# Editing a minibinder against a phosphogluconate dehydrogenase domain protein

The target is the phosphogluconate dehydrogenase NAD-binding putative C-terminal domain-containing protein from Pseudomonadota, possibly represented here by a single domain.

Target sequence: MLLGGVRANALARALTDWGMDAKVVSDRIGVASAIKMCRSVMIKGLEALVIESYSTARAYGVEDHVLPTLQETFPGIDWSAQGAYFFSRVAQHGQRRAEEMRESAHTVREAGFEPFMAAAIAEKQQWVADQAKAGVLAGVPKGAPWQAYADALLAAGKP

Starting minibinder, 63 residues: GRVLFTVKLPDGSWAVVFDKKPVSVYLLLLDPDGDDEDDPVIEVTFPSPEEKEEFLREIRALQ

The two are predicted to dock like this:
């Protein structure tokens, strides 16, 4: 299968030009699959956590008290810029992320752990995807700050 | 295959290198943002064990 393969095909071609026999394979290698799924839980989990935490902080009007504390505790991350990026990725790709997280939950369970987090991440990603499909985020421009996404989602979440 | 090492590539992605046979490896490519639904694997076969070792030295040095 070559679906994710533009970068991989380019690398395999370069290696072949250098005298190696390089082929893209879509074979599921057990350790490789586990690496991918564990990594996905962290990346998509941070996206889901940011969406929930920042949107809640926005609803209470306390983001200026929350984000600076995150910045101090984790100074290697620009939490405002990272938040904007994470909202945008889930707004664009949330359906795919939700599907992948359901697969990751299976991997977690096979390792012997109840996949509480992977399952919850999938639900949050799915919810954002559903809002995007419903047009809730249609007014949020590309490059918008995270607050624009949060405000749109909060307006849709009214009782 | 057994994981030999992980390196960061110039485009910001990661490659996980697995030993396969005396003259071959697998490379697992990981997208930095996790956007790929299907992280592809490349099987690389070298003309000799010496060329394999030289490749491994060069790609490990990308870090």
């Amino acid at each position: 299968m070559l679906l994710g393969g533009v970068r991989a095909n380019a690398l395999a071609r370069a290696l072949t030009d250098w005298g190696m026999d390089a082929k893209v394979v879509s074979d599921r290698i057990g350790v490789a699959s586990a690496i991918k799924m564990c990594r996905s839980v962290m990346i998509k989990g941070l996206e889901a956590l940011v969406i929930e935490s920042y949107s809640t902080a926005r609803a209470y009007g306390v983001e200026d008290h929350v984000l600076p504390t995150l910045q101090e505790t984790f100074p290697g991350i620009d939490w405002s810029a990272q938040g904007a990026y994470f909202f945008s990725r889930v707004a664009q790709h949330g359906q795919r992320r939700a599907e992948e997280m359901r697969e990751s939950a299976h991997t977690v369970r096979e390792a012997g752990f109840e996949p509480f987090m992977a399952a919850a991440i999938a639900e949050k990603q799915q919810w954002v995807a559903d809002q995007a499909k419903a047009g809730v985020l249609a007014g949020v421009p590309k490059g918008a700050p995270w607050q624009a996404y949060a405000d749109a989602l909060l307006a849709a979440g009214k009782p | 295959g057994r994981v030999l090492f992980t390196v960061k590539l110039p485009d910001g992605s990661w490659a996980v290198v697995f030993d396969k046979k005396p003259v071959s490896v697998y490379l697992l490519l990981l997208d930095p943002d996790g956007d790929d639904e299907d992280d592809p694997v490349i099987e690389v076969t070298f003309p000799s064990p010496e060329e394999k070792e030289e490749f491994l030295r060069e790609i490990r040095a990308l870090q």

The site joins an exposed strand to a group of helices. Binder strand 4 pairs with the target backbone at D21, K23 and V25. Around this pairing, binder side chains cover nonpolar surface formed by target A8, L11, L15 and M20, and by target V31, A32 and I35. An acidic binder loop, D31 to D39, reaches toward the target's basic residues R7, K36, R39, K44, R89, R96 and R97.

All structures and binding outcomes here are computed, and none is measured. Each trial starts from the best design so far, called the working design, and is compared with it.

1. G34→S + F55→L. Predicted affinity for this variant goes down. In the working design, loop residue G34 makes a backbone hydrogen bond to target K44, and F55, in helix 1, rests against target L15 and M20. The variant cannot be placed on the target with confidence, so its contacts are unknown. Serine may restrict a turn that glycine allows, or leucine may cover the nonpolar patch less fully than the ring does. The two effects cannot be separated, and both edits are dropped.

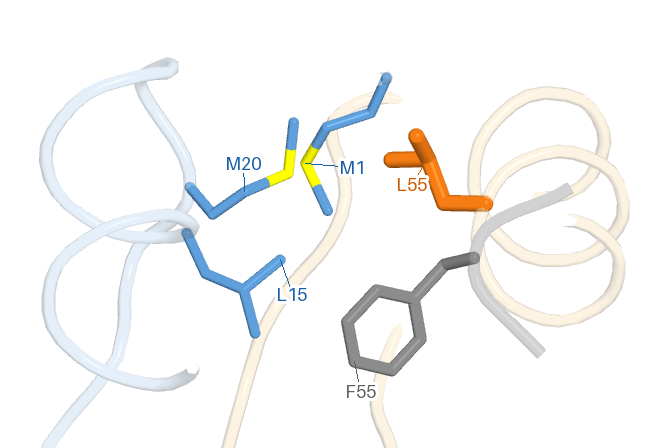
Binder F55→L beside target M1, L15 and M20, with the old side chain in gray, the new one in orange and the target residues in blue. Throughout, dashed lines are the polar contacts of just the one model drawn; some don't hold up in repeat predictions, and the text doesn't count them.

2. L30→E. The binder with this edit is predicted to underperform the working design by a wide margin. Binder L30, on strand 3, lies against target R39. A glutamate there might seem to offer a salt bridge, but no reliable complex emerges. Arginine has a hydrocarbon stem as well as a charged tip, and this spot probably calls for nonpolar contact, with a carboxylate paying too much to shed its water. L30 stays.

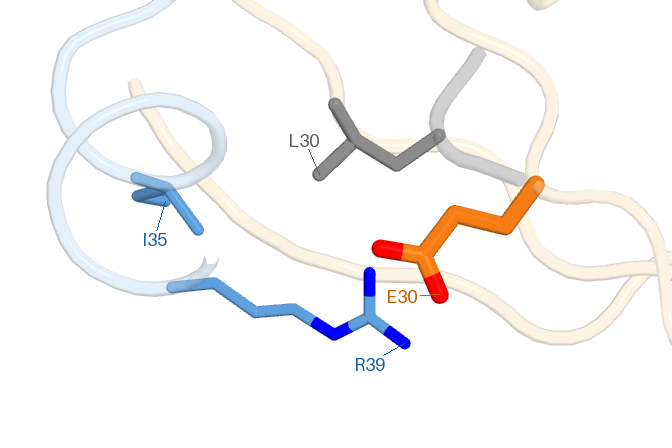
Binder L30→E with target I35 and R39.

3. F18→D + L30→F. This variant is predicted to show weaker binding than the working design. Binder F18, on strand 2, covers target V31 and A32, while binder L30 meets target R39. After the edits, the binding arrangement is uncertain. Aspartate would bring a charge to a nonpolar surface, and a rigid phenyl ring may not fit where leucine does. Either could account for the loss, and neither is kept.

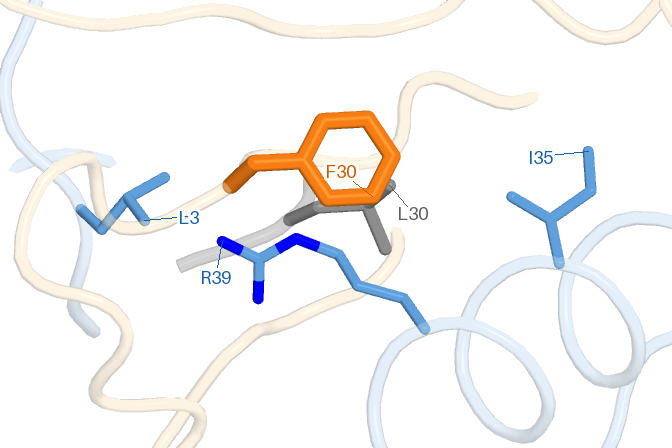
Binder L30→F with target L3, I35 and R39.

4. Y26→W + E43→D. Assuming the binder acquires both edits, the complex is expected to be about as stable as before. On strand 3, Y26 contacts target V25 and I29, whereas the larger tryptophan contacts target D27 instead. On strand 4, D43 keeps the hydrogen bond that E43 makes to target K23, as is reasonable for a bond between backbones. Elsewhere, binder E37 loses its salt bridge to target R96. The rearrangement brings no net advantage, and the working design is unchanged.

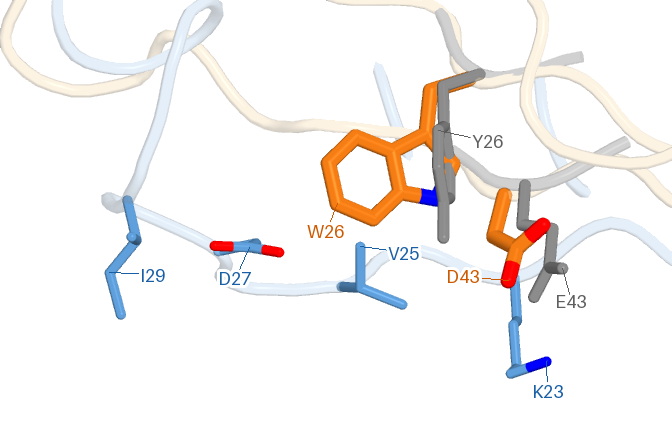
Binder Y26→W + E43→D with target K23, V25, D27 and I29.

5. F46→E. Introduce this edit and what you get is a steep decline in predicted binding. Binder F46 sits in the loop after strand 4 and, along with binder V44 and F55, gathers around target M20. The glutamate variant has no dependable placement. The likely cause is that a charge replaces an aromatic ring in a hydrophobic cluster, right at the end of the paired strands. F46 stays.

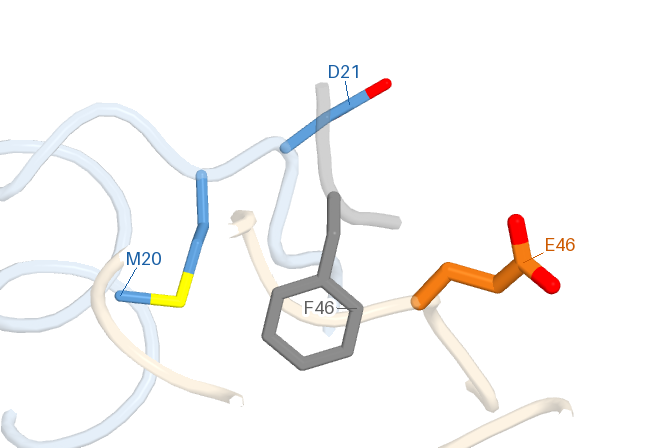
Binder F46→E, laid onto the earlier design's pose, with target M20 and D21.

6. F18→Y. Predicted affinity stays about the same. Where phenylalanine covers target V31 and A32, tyrosine only grazes A32. In the binder loop, D33 gains a backbone hydrogen bond to target R97, and D39 loses contact with target K36. The added hydroxyl appears tolerable, but these nonpolar side chains offer it no partner. The edit is not carried forward.

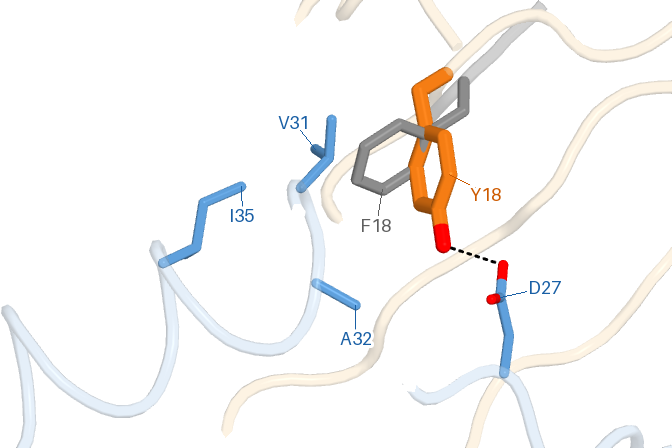
Binder F18→Y with target D27, V31, A32 and I35.

7. L30→A + D36→N. In the prediction, the binder with these edits falls far short of the working design. Beforehand, binder L30 leans on target R39, and loop residue D36 forms a salt bridge with target R7. Alanine removes most of the leucine's contact surface, and asparagine keeps the shape of aspartate without its charge. Either loss could matter, and there is no trustworthy bound structure to inspect. Both edits are dropped.

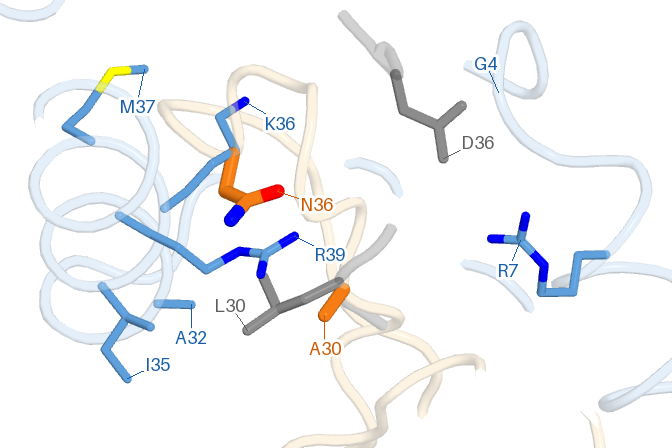
Binder L30→A + D36→N, laid onto the earlier design's pose, with target residues including R7, I35, K36 and R39.

8. L29→I + L30→M. The expected binding of this variant is on par with the working design. On strand 3, L29 touches target A8 and L11, and isoleucine retains the L11 contact. Binder M30 keeps the contact with target R39 and also reaches target I35, while binder E37 gains contact with target E100. A flexible, nonpolar methionine seems able to occupy the leucine's place, but the added contacts yield no overall gain. The pair is not adopted.

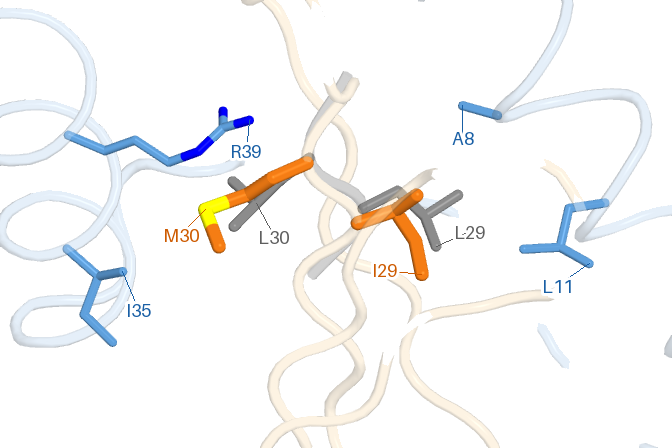
Binder L29→I + L30→M with target A8, L11, I35 and R39.

9. L29→I. If the binder acquires this edit alone, the modelled complex is more stable. Binder I29 again sits against target L11 without the leucine's contact to target A8, and binder D38 gains a salt bridge to target R96. Isoleucine branches close to the backbone and generally favors strands, so it may steady strand 3 just ahead of the loop. Comparison with trial 8 suggests that methionine at position 30 cancels this benefit. L29→I enters the working design.

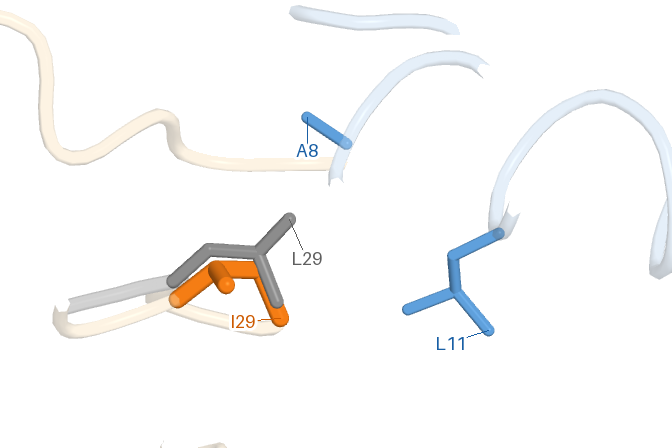
Binder L29→I with target A8 and L11.

10. F18→I + G34→M. Introduce these two and the result is an improvement in computed binding. Binder I18 covers target V31 and A32 as phenylalanine does. At position 34, glycine's backbone hydrogen bond to target K44 gives way to a methionine that nestles against target I43, Q82 and F86. Binder V3 also picks up target V31, while binder I42 loses target A8. A hydrophobic anchor for the acidic loop is a plausible explanation, though a strand-favoring isoleucine could help too. Neither edit can be credited alone, and both are carried forward.

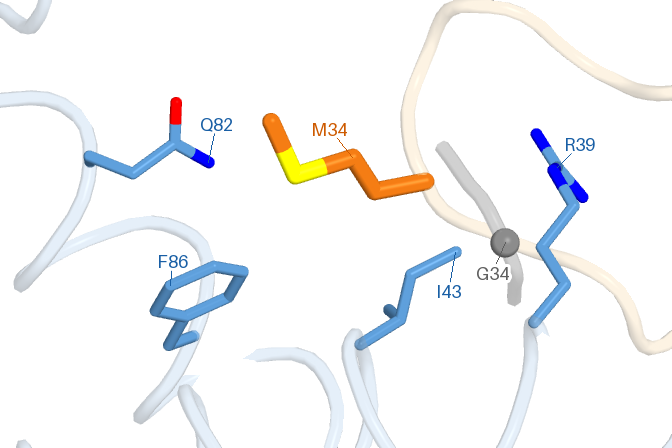
Binder G34→M with target R39, I43, Q82 and F86.

11. D35→E + E37→K. Predicted affinity goes down sharply. In the working design's loop, D35 forms salt bridges with target R89 and R97, while E37 lies along target H93 and R96 and pairs with target R97. The variant finds no convincing bound position. Lysine reverses a charge among arginines, which probably turns attraction into repulsion. Lengthening D35 may also misplace its carboxylate, so the reversal cannot take all the blame. Neither edit is kept.

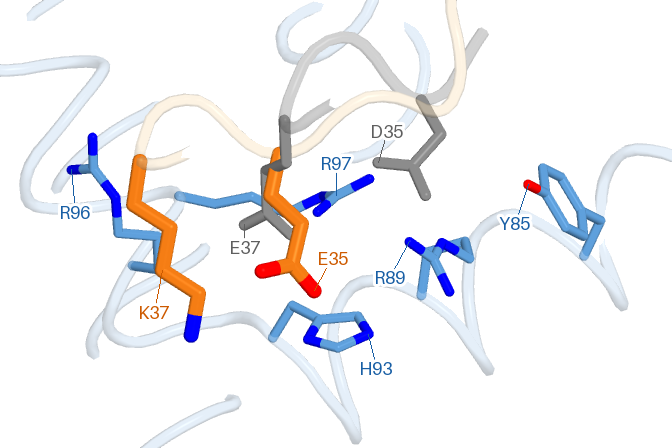
Binder D35→E + E37→K, laid onto the earlier design's pose, with target Y85, R89, H93, R96 and R97.

12. P40→G + E43→D. The binder with this pair is predicted to outbind the working design. P40, at the start of strand 4, rests on target A8, whereas glycine only brushes target G4, G5 and A8. Binder D43 keeps the backbone bond to target K23 and adds contact with target V25. Binder P32, V41 and I42 gain contacts with target R7, D27 and A8 respectively, though binder D39 loses a backbone hydrogen bond to target K36. Removing the rigid proline may let the strand and loop settle more closely. E43→D brings no gain in trial 4, but its companion edit and background differ there, so glycine's role remains an inference. Both edits join the working design.

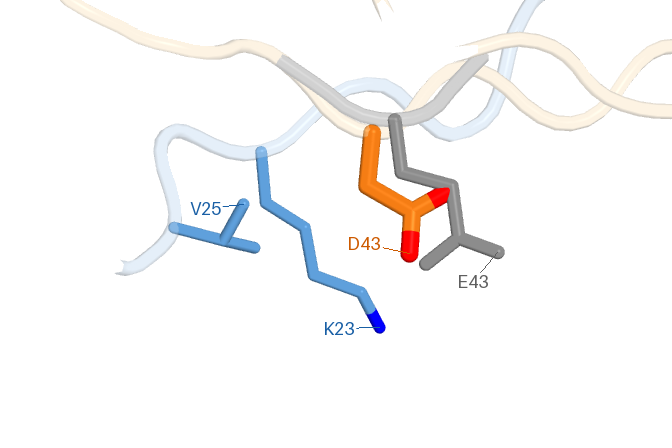
Binder E43→D with target K23 and V25.

13. L28→I + I42→M. This variant is expected to show much weaker binding than the working design. Binder L28, on strand 3, fits against target A32, I35 and K36. Binder I42, on strand 4, sits among target A8, L11, A12 and A22. Both replacements remain hydrophobic, yet the complex can no longer be modelled reliably. Shape probably matters at one or both sites, since isoleucine moves the branch point and methionine trades a compact branch for a longer, flexible chain. Both edits are dropped.

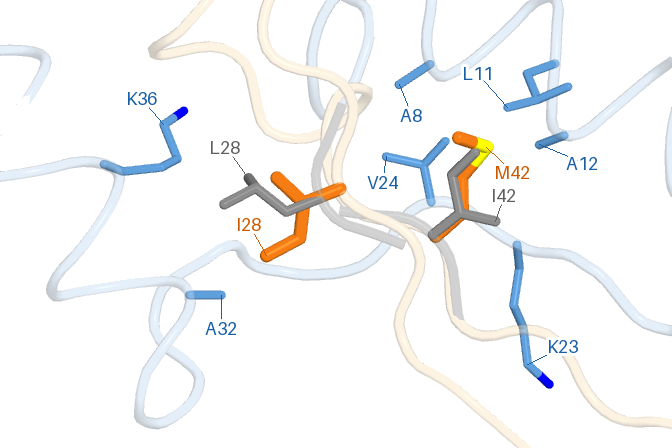
Binder L28→I + I42→M, laid onto the earlier design's pose, with target residues including A8, L11, A12, A32 and K36.

14. D38→R + D43→R. Assuming the binder acquires both arginines, the predicted complex is more stable. Loop residue D38 has a backbone hydrogen bond to target G5, which R38 loses while coming near the positive charge of target R7. Binder R43 retains the backbone bond to target K23 and the contact with target V25, although it too faces a like charge, on K23. Elsewhere, binder E37 gains contact with target R97 and binder T45 with target D21, while binder F55 loses target L15. The binder acid lying close to target E100 is now E37 instead of D36. These mixed changes do not readily explain the gain. Both edits are carried forward.

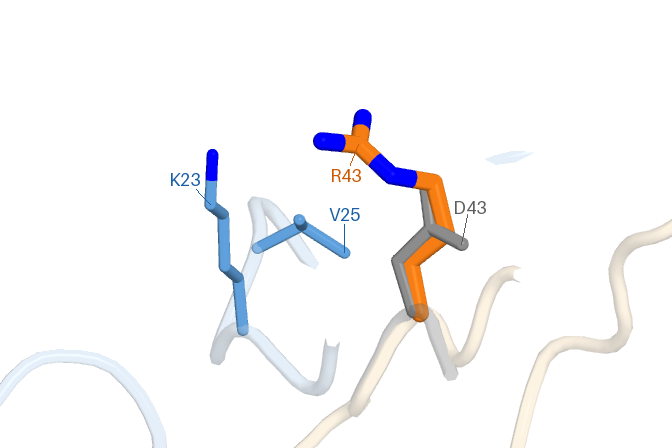
Binder D43→R with target K23 and V25.

15. G40→A + R43→E. Introduce this pair and there is essentially no shift in predicted binding. Binder G40 skims target G4 and A8, and alanine makes firmer contact with G4. Binder E43 replaces the like-charge pairing at target K23 with a salt bridge, keeping the backbone bond and the contact with target V25. Meanwhile, binder I29 loses target A8 and binder E37 loses target R97. These losses may offset the gains, or the salt bridge may simply be worth little. The working design is unchanged.

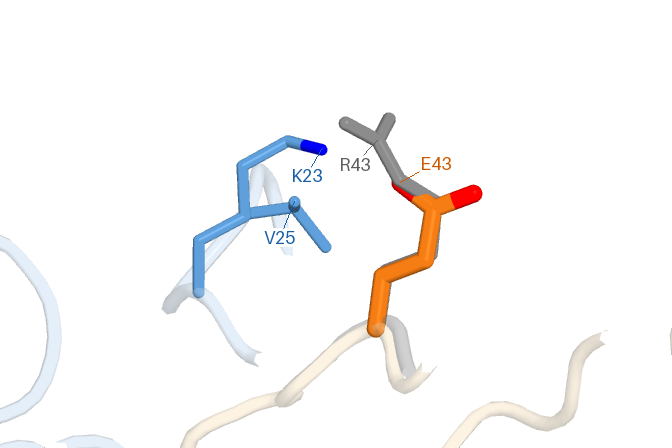
Binder R43→E with target K23 and V25.

16. R38→K + R43→E. Predicted affinity stays about the same. Binder K38 avoids the arginine's close approach to target R7 and makes only faint contact with target G4 and G5. Binder E43 holds the backbone bond to target K23 and the contact with target V25, this time without a salt bridge. Binder D35 loses its salt bridge to target R89, and binder E37 its contact with target R97. Removing both like-charge pairings brings no net benefit, which suggests that they cost little or that the loop's losses compensate. Neither edit is kept.

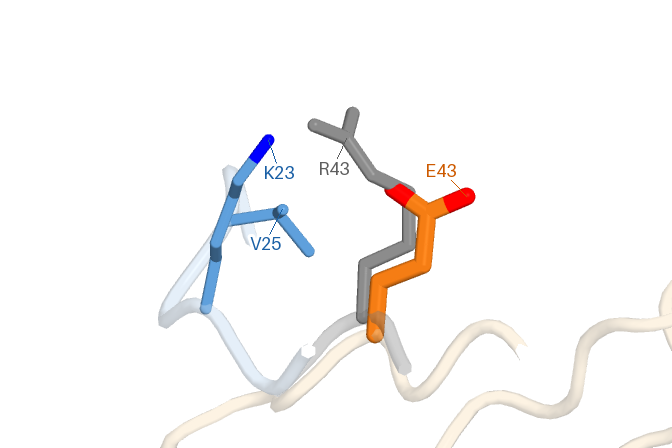
Binder R43→E beside target K23 and V25.

The best design overall is the one from trial 14. Relative to the start, it carries F18→I + L29→I + G34→M + D38→R + P40→G + E43→R. Its predicted binding is far better, and its interface is modelled with confidence.

Final sequence: GRVLFTVKLPDGSWAVVIDKKPVSVYLLILDPDMDDERDGVIRVTFPSPEEKEEFLREIRALQ

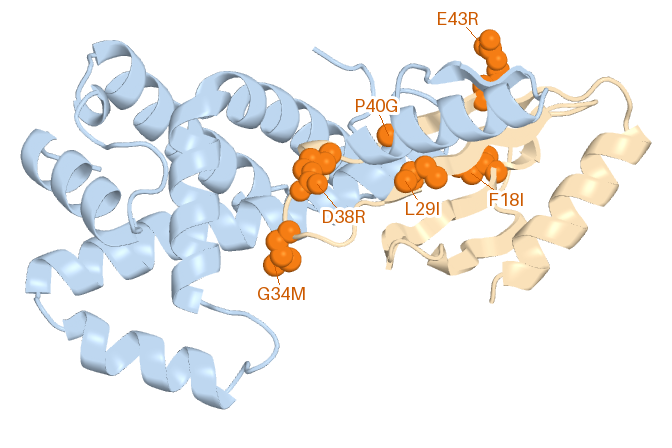
The whole final complex, with the target in pale blue, the binder in pale orange and the side chains that differ from the start as orange spheres.

The predictions favor a binder that pairs a strand with the target and flanks it with well-fitted nonpolar side chains. Binder positions 41, 43 and 45 bond through their backbones to target V25, K23 and D21. Position 43 keeps its bond as glutamate, aspartate or arginine, so its charge appears secondary. Binder V44, F46 and F55 surround target M20, and binder I29 and I42 cover target A8 and L11, with isoleucine preferred to leucine at 29. Binder I18 and L28 cover the helix bearing target V31, A32 and I35. At binder position 30, against target R39, leucine looks the best of the residues tried.

In the loop, the favored design combines a hydrophobic M34, which ends up against target L46, Q82 and F86, with acids facing the target's basic residues. Binder D31 pairs with target R7, as does D11 from another binder loop. Binder D35 pairs with target R89, binder D36 and E37 with target K44, and binder D39 with target R39. Position 38 of the binder accepts a positive charge, and a small residue suits position 40.

The predictions argue most directly against glutamate at binder positions 30 and 46. Paired edits, where blame is less certain, also warn against shrinking or enlarging L30, putting an acid at 18, disturbing the acids at 35 to 37, using serine at 34 or leucine at 55, and reshaping L28 and I42 even with other hydrophobic residues.